# Nanobody mutations against archaeal ribonuclease P protein component 2

The target is archaeal ribonuclease P protein component 2: MKITKSKKATIPAAHRDKKRYVLFEVLNADLGEKDFYFGFWIELLSFFGSKGLAEINPKIVLYKNNKAIVKCKRGKEVELIAGTAFIEKIRNKKVIINPLLTSGTIKTIKEFAGFDTTKRVENEEKLVKETKSVNKK

The starting nanobody, numbered sequentially like the target: QVKLQESGGGLVQPGGSLRLSCASSVPISKFIFMGWYRQAPGKQRELVAGIITPRDTRYADSVKGRFTISRDDAKNTVFLQMNSLTTEDTAVYYCNAKRSYRNRVYSYWGQGTQVTVSS

Predicted complex (target, then binder):
């Protein structure tokens, strides 16, 4: 039995699961979360096919007030945006799916869209106060 | 700073043809998407046709086989060839372009051009 050692490559930091986030808004119709979630996936599958959709790997992270945060594989955000531009209906309602922002962090997207950023600041202030309270003499 | 200017609209009889143009003030190679939308009176704006590359085009079902979207990067212009027009095609036609730049996505709209199909 001959054991052959392969040339070992250094694993670059870029091999970590890297992702991008895109913020979309839904225009022309008010869609509920379940309608958007279901219809958006159907439209993307129809456009990209199973293989294309797997390569983009989009996931709806948050949907609220006709805005959606969608995660995808790094480097696929342009394809995702282009495909969503062709969506003309969701759940038989005419829509325009308008992209607003891309980012490597969900925090940037939430701050831009106004989602829950004040809760994090308030929680940090509360933790700091509690720590100071415990340490006071 | 990005400006889109539509032209080529007008009055045409049923069965006729028109060619719409959308001239961009910047190279259209910078856009990740360009498309034509239309809005009839009292109705919502809807996608008519979109283009990413010359081979990546999509059409609304109501216009497939009759309309052709194309782009000319040297002229910084997107075209919509509209054949076999019907009264249902009467609308203001808007050009749209999307650009991804420095982690922002910009969506630009022209002012629109009127298409009227009437005997």
């Amino acid at each position: 039995m001959k054991i052959t050692k392969s040339k070992k490559a250094t694993i670059p930091a870029a091999h970590r699961d890297k992702k991008r986030y895109v913020l979309f808004e839904v225009l022309n119709a008010d869609l509920g979360e379940k309608d958007f979630y279901f219809g958006f996936w159907i439209e993307l599958l129809s456009f990209f096919g199973s293989k294309g959709l797997a390569e983009i790997n989009p996931k709806i992270v948050l949907y609220k007030n006709n805005k959606a945060i969608v995660k995808c594989k790094r480097g696929k955000e342009v394809e995702l945006i282009a495909g969503t531009a062709f969506i003309e209906k969701i759940r038989n309602k005419k829509v325009i799916i308008n992209p607003l922002l891309t980012s490597g962090t969900i925090k940037t997207i939430k701050e831009f869209a106004g989602f829950d950023t004040t809760k994090r600041v308030e929680n940090e202030e509360k933790l700091v106060k509690e720590t100071k309270s415990v340490n006071k003499k | 700073q990005v400006k889109l200017q539509e032209s080529g609209g007008g009055l045409v009889q049923p069965g006729g043809s028109l060619r719409l143009s959308c001239a961009s003030s910047v190279p259209i190679s910078k856009f990740i998407f360009m498309g034509w939308y239309r809005q009839a009176p009292g109705k919502q704006r809807e996608l008519v046709a979109g283009i990413i590359t010359p081979r990546d085009t999509r059409y609304a079902d109501s216009v497939k086989g009759r309309f052709t979207i194309s782009r000319d990067d040297a002229k910084n212009t997107v075209f919509l060839q509209m054949n076999s027009l019907t009264t249902e095609d009467t609308a203001v036609y808007y050009c749209n372009a999307k650009r991804s730049y420095r982690n922002r996505v910009y969506s630009y709209w022209g002012q629109g051009t009127q298409v009227t199909v009437s005997s």

All structures, and all verdicts on whether a mutation helps or hurts binding, are computed rather than measured.

## The helical face around target F86

The first design carries R58I/R104N, and the predicted effect is strongly negative. In the starting nanobody, CDR2's R58 rests on target F47 and F86, and CDR3's R104 on target L101. With both long, charged side chains replaced, no reliable binding pose emerges, and the blame cannot be divided between them.

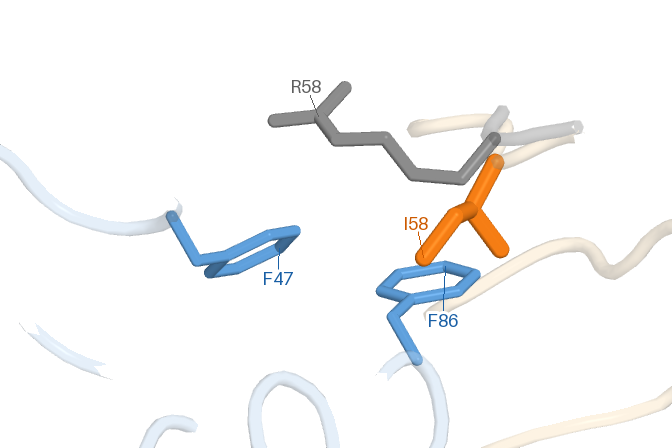
R58I overlaid on the earlier pose beside target F47 and F86, with the old side chain gray, the new one orange and target residues blue. These views use one predicted model apiece and draw its polar contacts as dashes; a bond that most other predictions lack is treated as absent in the text.

G50W, in CDR2, is disfavored by the calculation. The glycine only grazes target F86, whereas tryptophan reaches F47, A82 and F86. However, the nanobody shifts: its F33 leaves target F86, its Y37 leaves target I96, and its R45 loses a backbone hydrogen bond to target N28. The ring probably needs more room than the original pose allows.

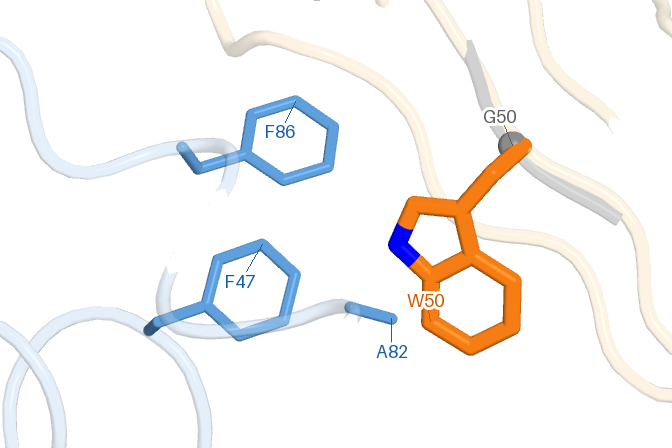
G50W with target F47, A82 and F86, the old binder superimposed on the new pose.

With G50E/I52Q, the modelled interface deteriorates. Glutamate lies against target F86, but glutamine gives up I52's packing on A82 and F86, only brushing V78 and A82. The pose moves and sheds the same contacts as with G50W, suggesting that position 50 has little spare room.

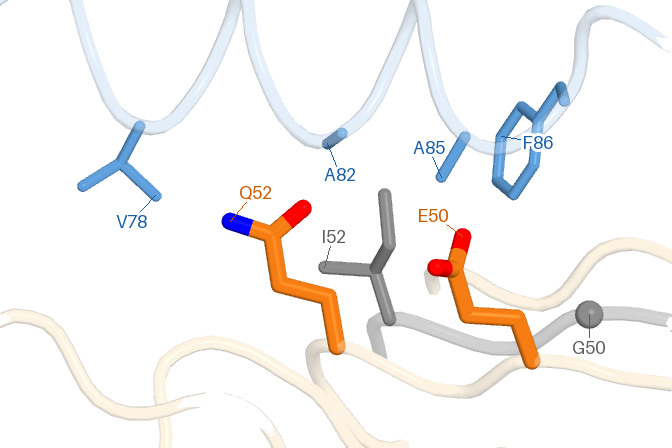
G50E/I52Q with target V78, A82, A85 and F86.

I32N/R104V has a negative predicted effect. CDR1's I32 covers target V78 and I81, while the polar asparagine keeps only V78. Valine at 104 touches target V134 instead of L101, and the pose shifts. Either mutation could be responsible.

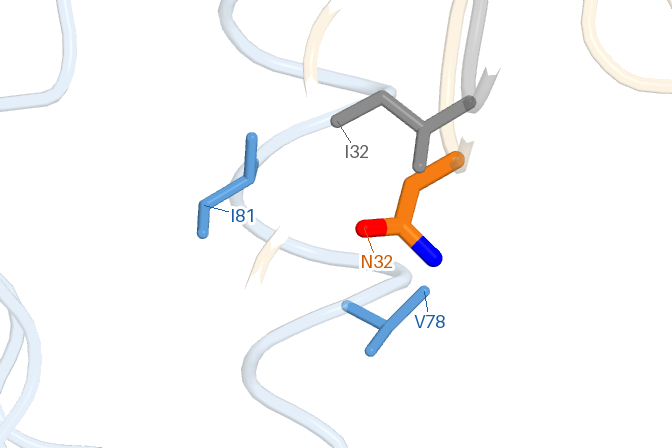
I32N with target V78 and I81.

The calculation disfavors D56Y. This CDR2 aspartate hardly meets target F86, and tyrosine finds F48. The nanobody moves, however, losing its framework contacts with target I96 and the R45 bond to target N28, along with K98's packing on target P99. The new aromatic contact apparently cannot repay those losses.

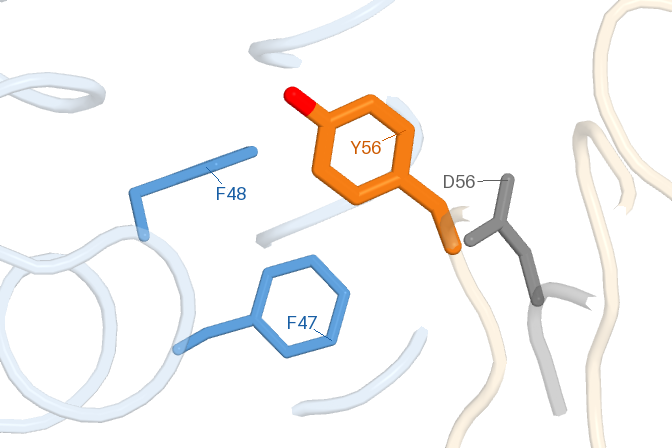
D56Y with target F47 and F48.

F33K makes the modelled interface deteriorate sharply. The CDR1 phenylalanine sits on target A85 and F86, and with lysine no dependable pose is found. A plausible reason is the cost of burying a positive charge on this nonpolar patch.

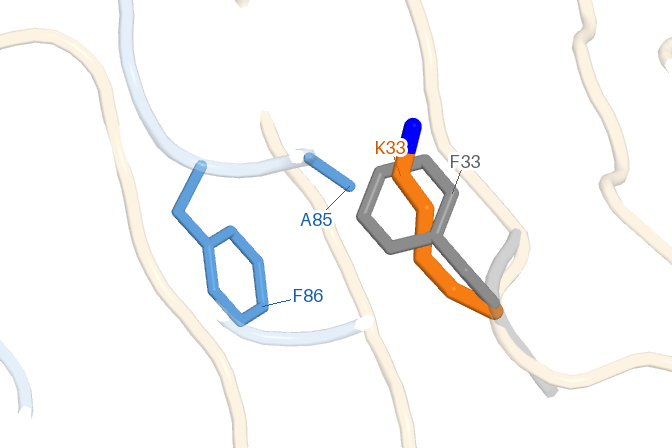
F33K overlaid on the earlier pose, with target A85 and F86.

## CDR3 and the target strands

For R58Y/V105W, the predicted effect is negative. Tyrosine keeps target F86 and hydrogen-bonds to E88, but lets go of F47. Tryptophan adds target I81 and L100 to the valine's P99 and L101, with hydrogen bonds to L100 and T102. Meanwhile, binder I32 loses target I81, and binder N103 loses its hydrogen bond to target R20. The larger residues may be displacing useful contacts.

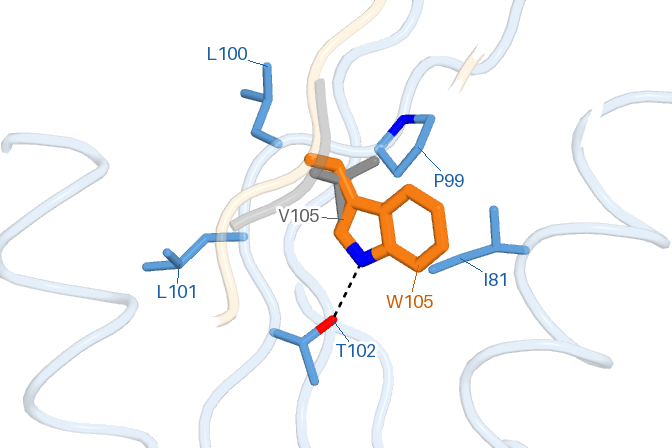
V105W with target I81, P99, L100, L101 and T102.

K98L/N103D is favored by the calculation and becomes the running best. Leucine retains the lysine's contact with target P99, though not A85, and removes a charge from nonpolar surroundings. Aspartate turns the hydrogen bond with target R20 into a salt bridge, keeps the backbone pairing with T102 and adds another hydrogen bond there. Both changes make chemical sense, but this design cannot separate them.

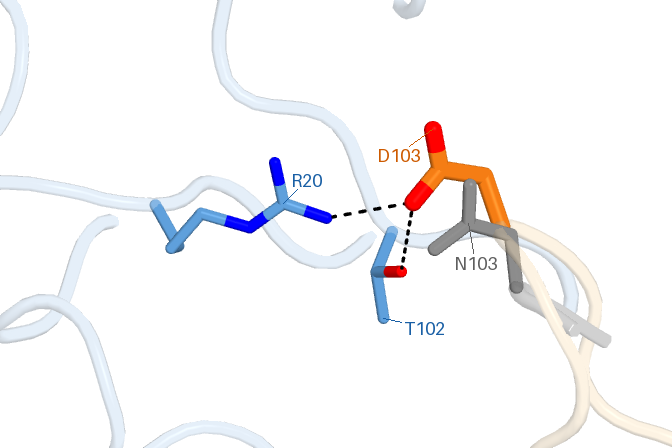
N103D with target R20 and T102.

Adding R58Y/R104L has a large negative predicted effect. In the running best, R58 forms a salt bridge with target E43 and lies on F86, while R104 lies on target L101. The variant has no convincing pose. As in the first design, both arginines are gone, so losing them together may be especially costly.

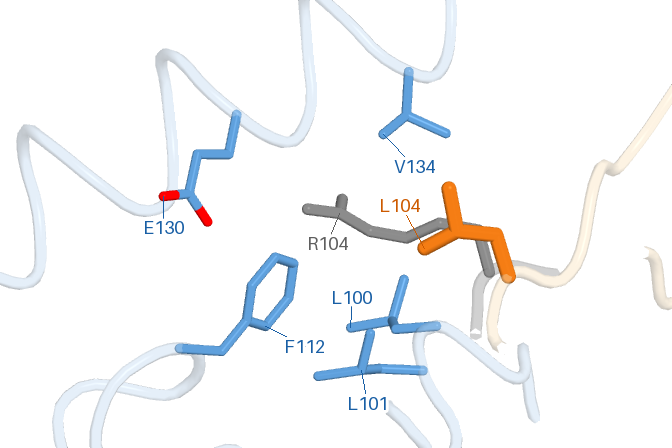
R104L overlaid on the earlier pose, with target L100, L101, F112, E130 and V134.

The modelled interface deteriorates with I32F/V105I. Phenylalanine touches target V78 and I81 just as I32 does, and isoleucine keeps the valine's I81 and P99 while adding T102. The contacts do not explain this result.

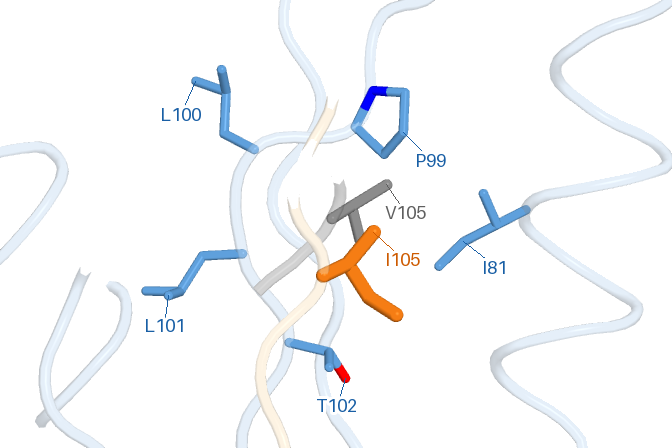
V105I with target I81, P99, L100, L101 and T102.

S100L is strongly favored by the calculation, giving a new running best. The serine has no stable target contact, and even leucine only skims target V78 and T102. The clearer changes are nearby: binder R104 gains target F112, and binder V105 packs against target L100 and pairs with its backbone. Leucine may therefore act indirectly, settling CDR3 against the strand.

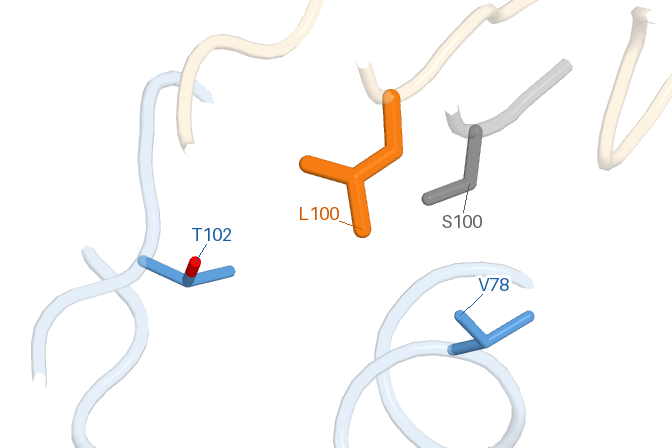
S100L with target V78 and T102.

D103L has a negative predicted effect. Leucine preserves the backbone bonding to target T102 but loses the aspartate's packing there and its salt bridge to R20, although binder R104 picks up target L101. Made alone, this mutation shows that the side chain at 103 matters, most likely through its charge.

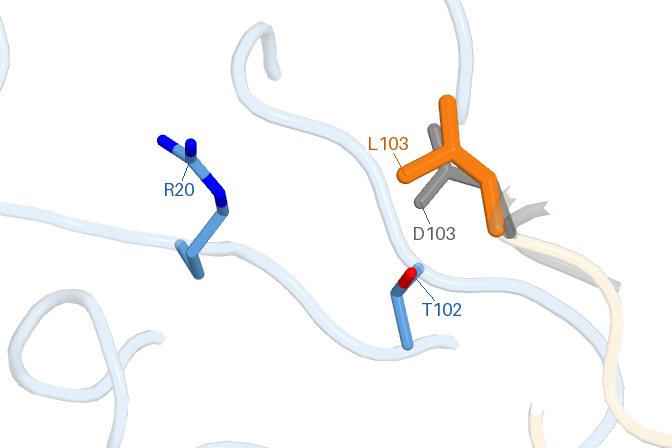
D103L with target R20 and T102.

## CDR1, CDR2 and position 103 of CDR3

F33I/D56L/R58K is disfavored. Isoleucine trades the phenylalanine's contact with target A85 for I81 and A82, keeping F86. Leucine at 56 moves from the edge of target F86 onto F47, while lysine at 58 retains only F86 of the arginine's aromatic partners. Nonpolar packing is rearranged, with no obvious culprit.

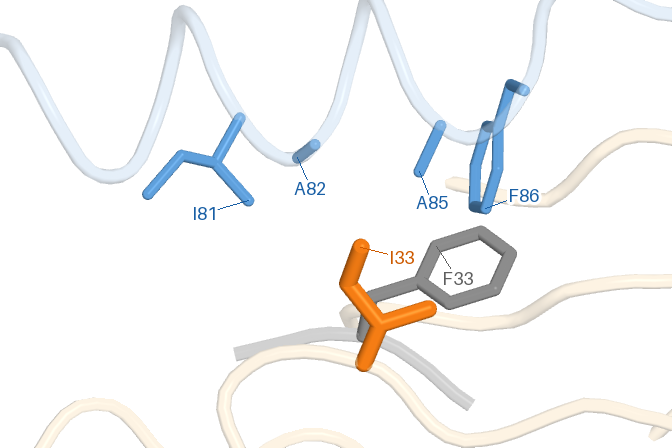
F33I with target I81, A82, A85 and F86.

With I52Q/D103T/S107D, the modelled interface deteriorates. Glutamine keeps I52's contacts with target A82 and F86 this time, and aspartate at 107 only brushes target N98 and N135, where serine had no lasting contact. Threonine preserves backbone bonding to target T102 but loses the R20 salt bridge, the likeliest cost given D103L.

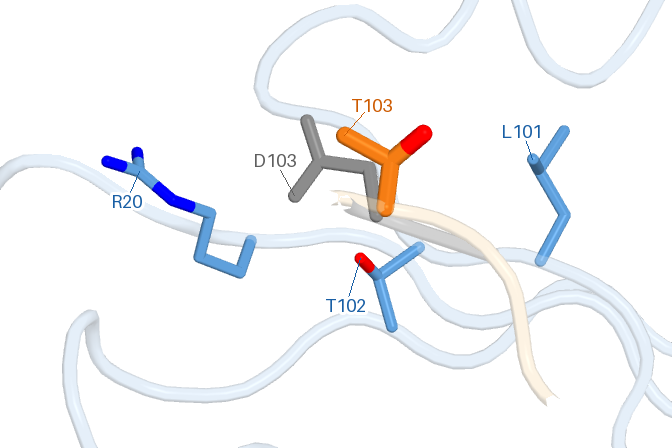
D103T with target R20, L101 and T102.

The predicted effect of F33E/D103Q is negative. Glutamate keeps target F86 but loses A85, and puts a charge on a nonpolar surface. Glutamine retains only the backbone pairing with target T102, dropping the R20 salt bridge. New contacts from binder I32 to target A82 and binder R104 to target L101 apparently do not compensate.

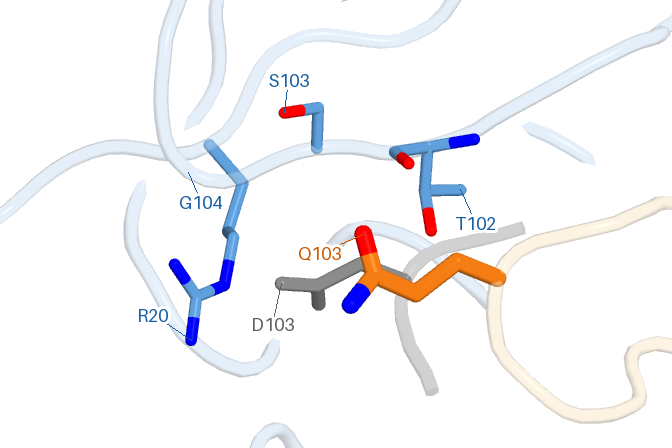
D103Q with target R20, T102, S103 and G104.

F33T/I52T/R58K improves the modelled interface and becomes the running best. T33 contacts target A82 and F86 rather than A85 and F86, and T52 only grazes the A82 and F86 that isoleucine packed against. K58 keeps target F47 and F86, and adds a salt bridge to E43 and a hydrogen bond to the F86 backbone. Binder I32, D56 and A60 gain target A82, F47 and E88, respectively. The smaller threonines may let neighboring residues seat better, but R58K also appeared in a disfavored design, so credit belongs to the combination.

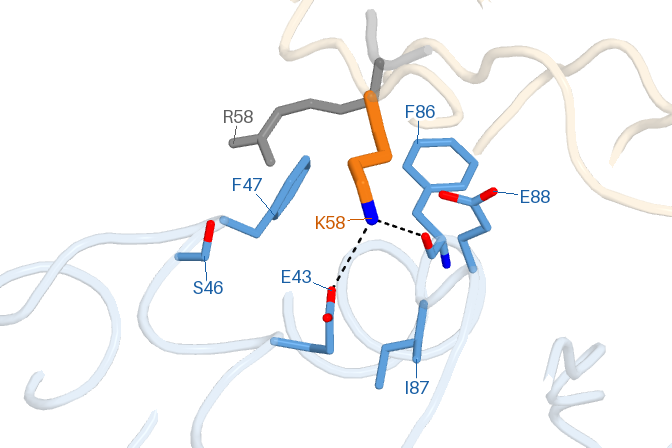
R58K with target E43, S46, F47, F86, I87 and E88.

## The whole interface

The best design overall carries F33T/I52T/R58K/K98L/S100L/N103D. It is strongly favored over the start, and its interface is predicted with confidence.

Its sequence is: QVKLQESGGGLVQPGGSLRLSCASSVPISKFITMGWYRQAPGKQRELVAGITTPRDTKYADSVKGRFTISRDDAKNTVFLQMNSLTTEDTAVYYCNALRLYRDRVYSYWGQGTQVTVSS

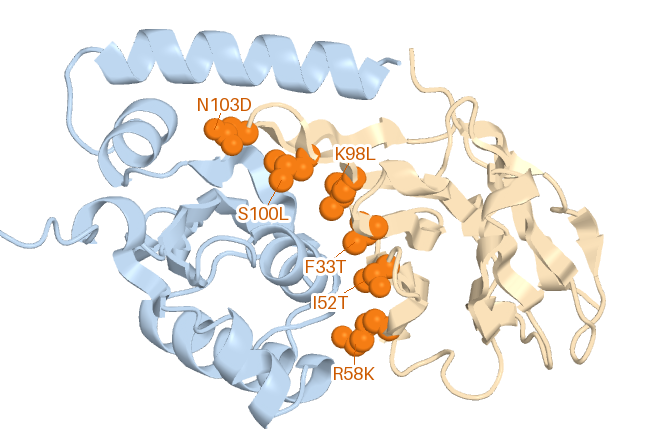
The final complex, with the target pale blue, the binder pale orange and side chains that differ from the start as orange spheres.

Along the target's strands, the predictions favor aspartate at binder 103 facing target R20, with CDR3 backbone bonds to target L100 and T102. Leucine at binder 100 gives the clearest single gain, and leucine at 98 suits target P99. Binder V105 and R104 are best retained, the arginine ending up against target L101 and F112 with a salt bridge to E130, though neither was mutated alone.

On the helical face, the predictions favor isoleucine at binder 32 and an uncharged residue at 33. Threonines at 33 and 52 work together with lysine at 58, whose long chain lies on target F47 and F86 while its charge reaches E43.

The calculations argue against a charge at 33, a neutral residue replacing D103, and replacing both R58 and R104 with uncharged residues. They also disfavor enlarging G50 or putting tyrosine at 56, changes that come with a shifted pose and lost framework contacts to target I96 and N28.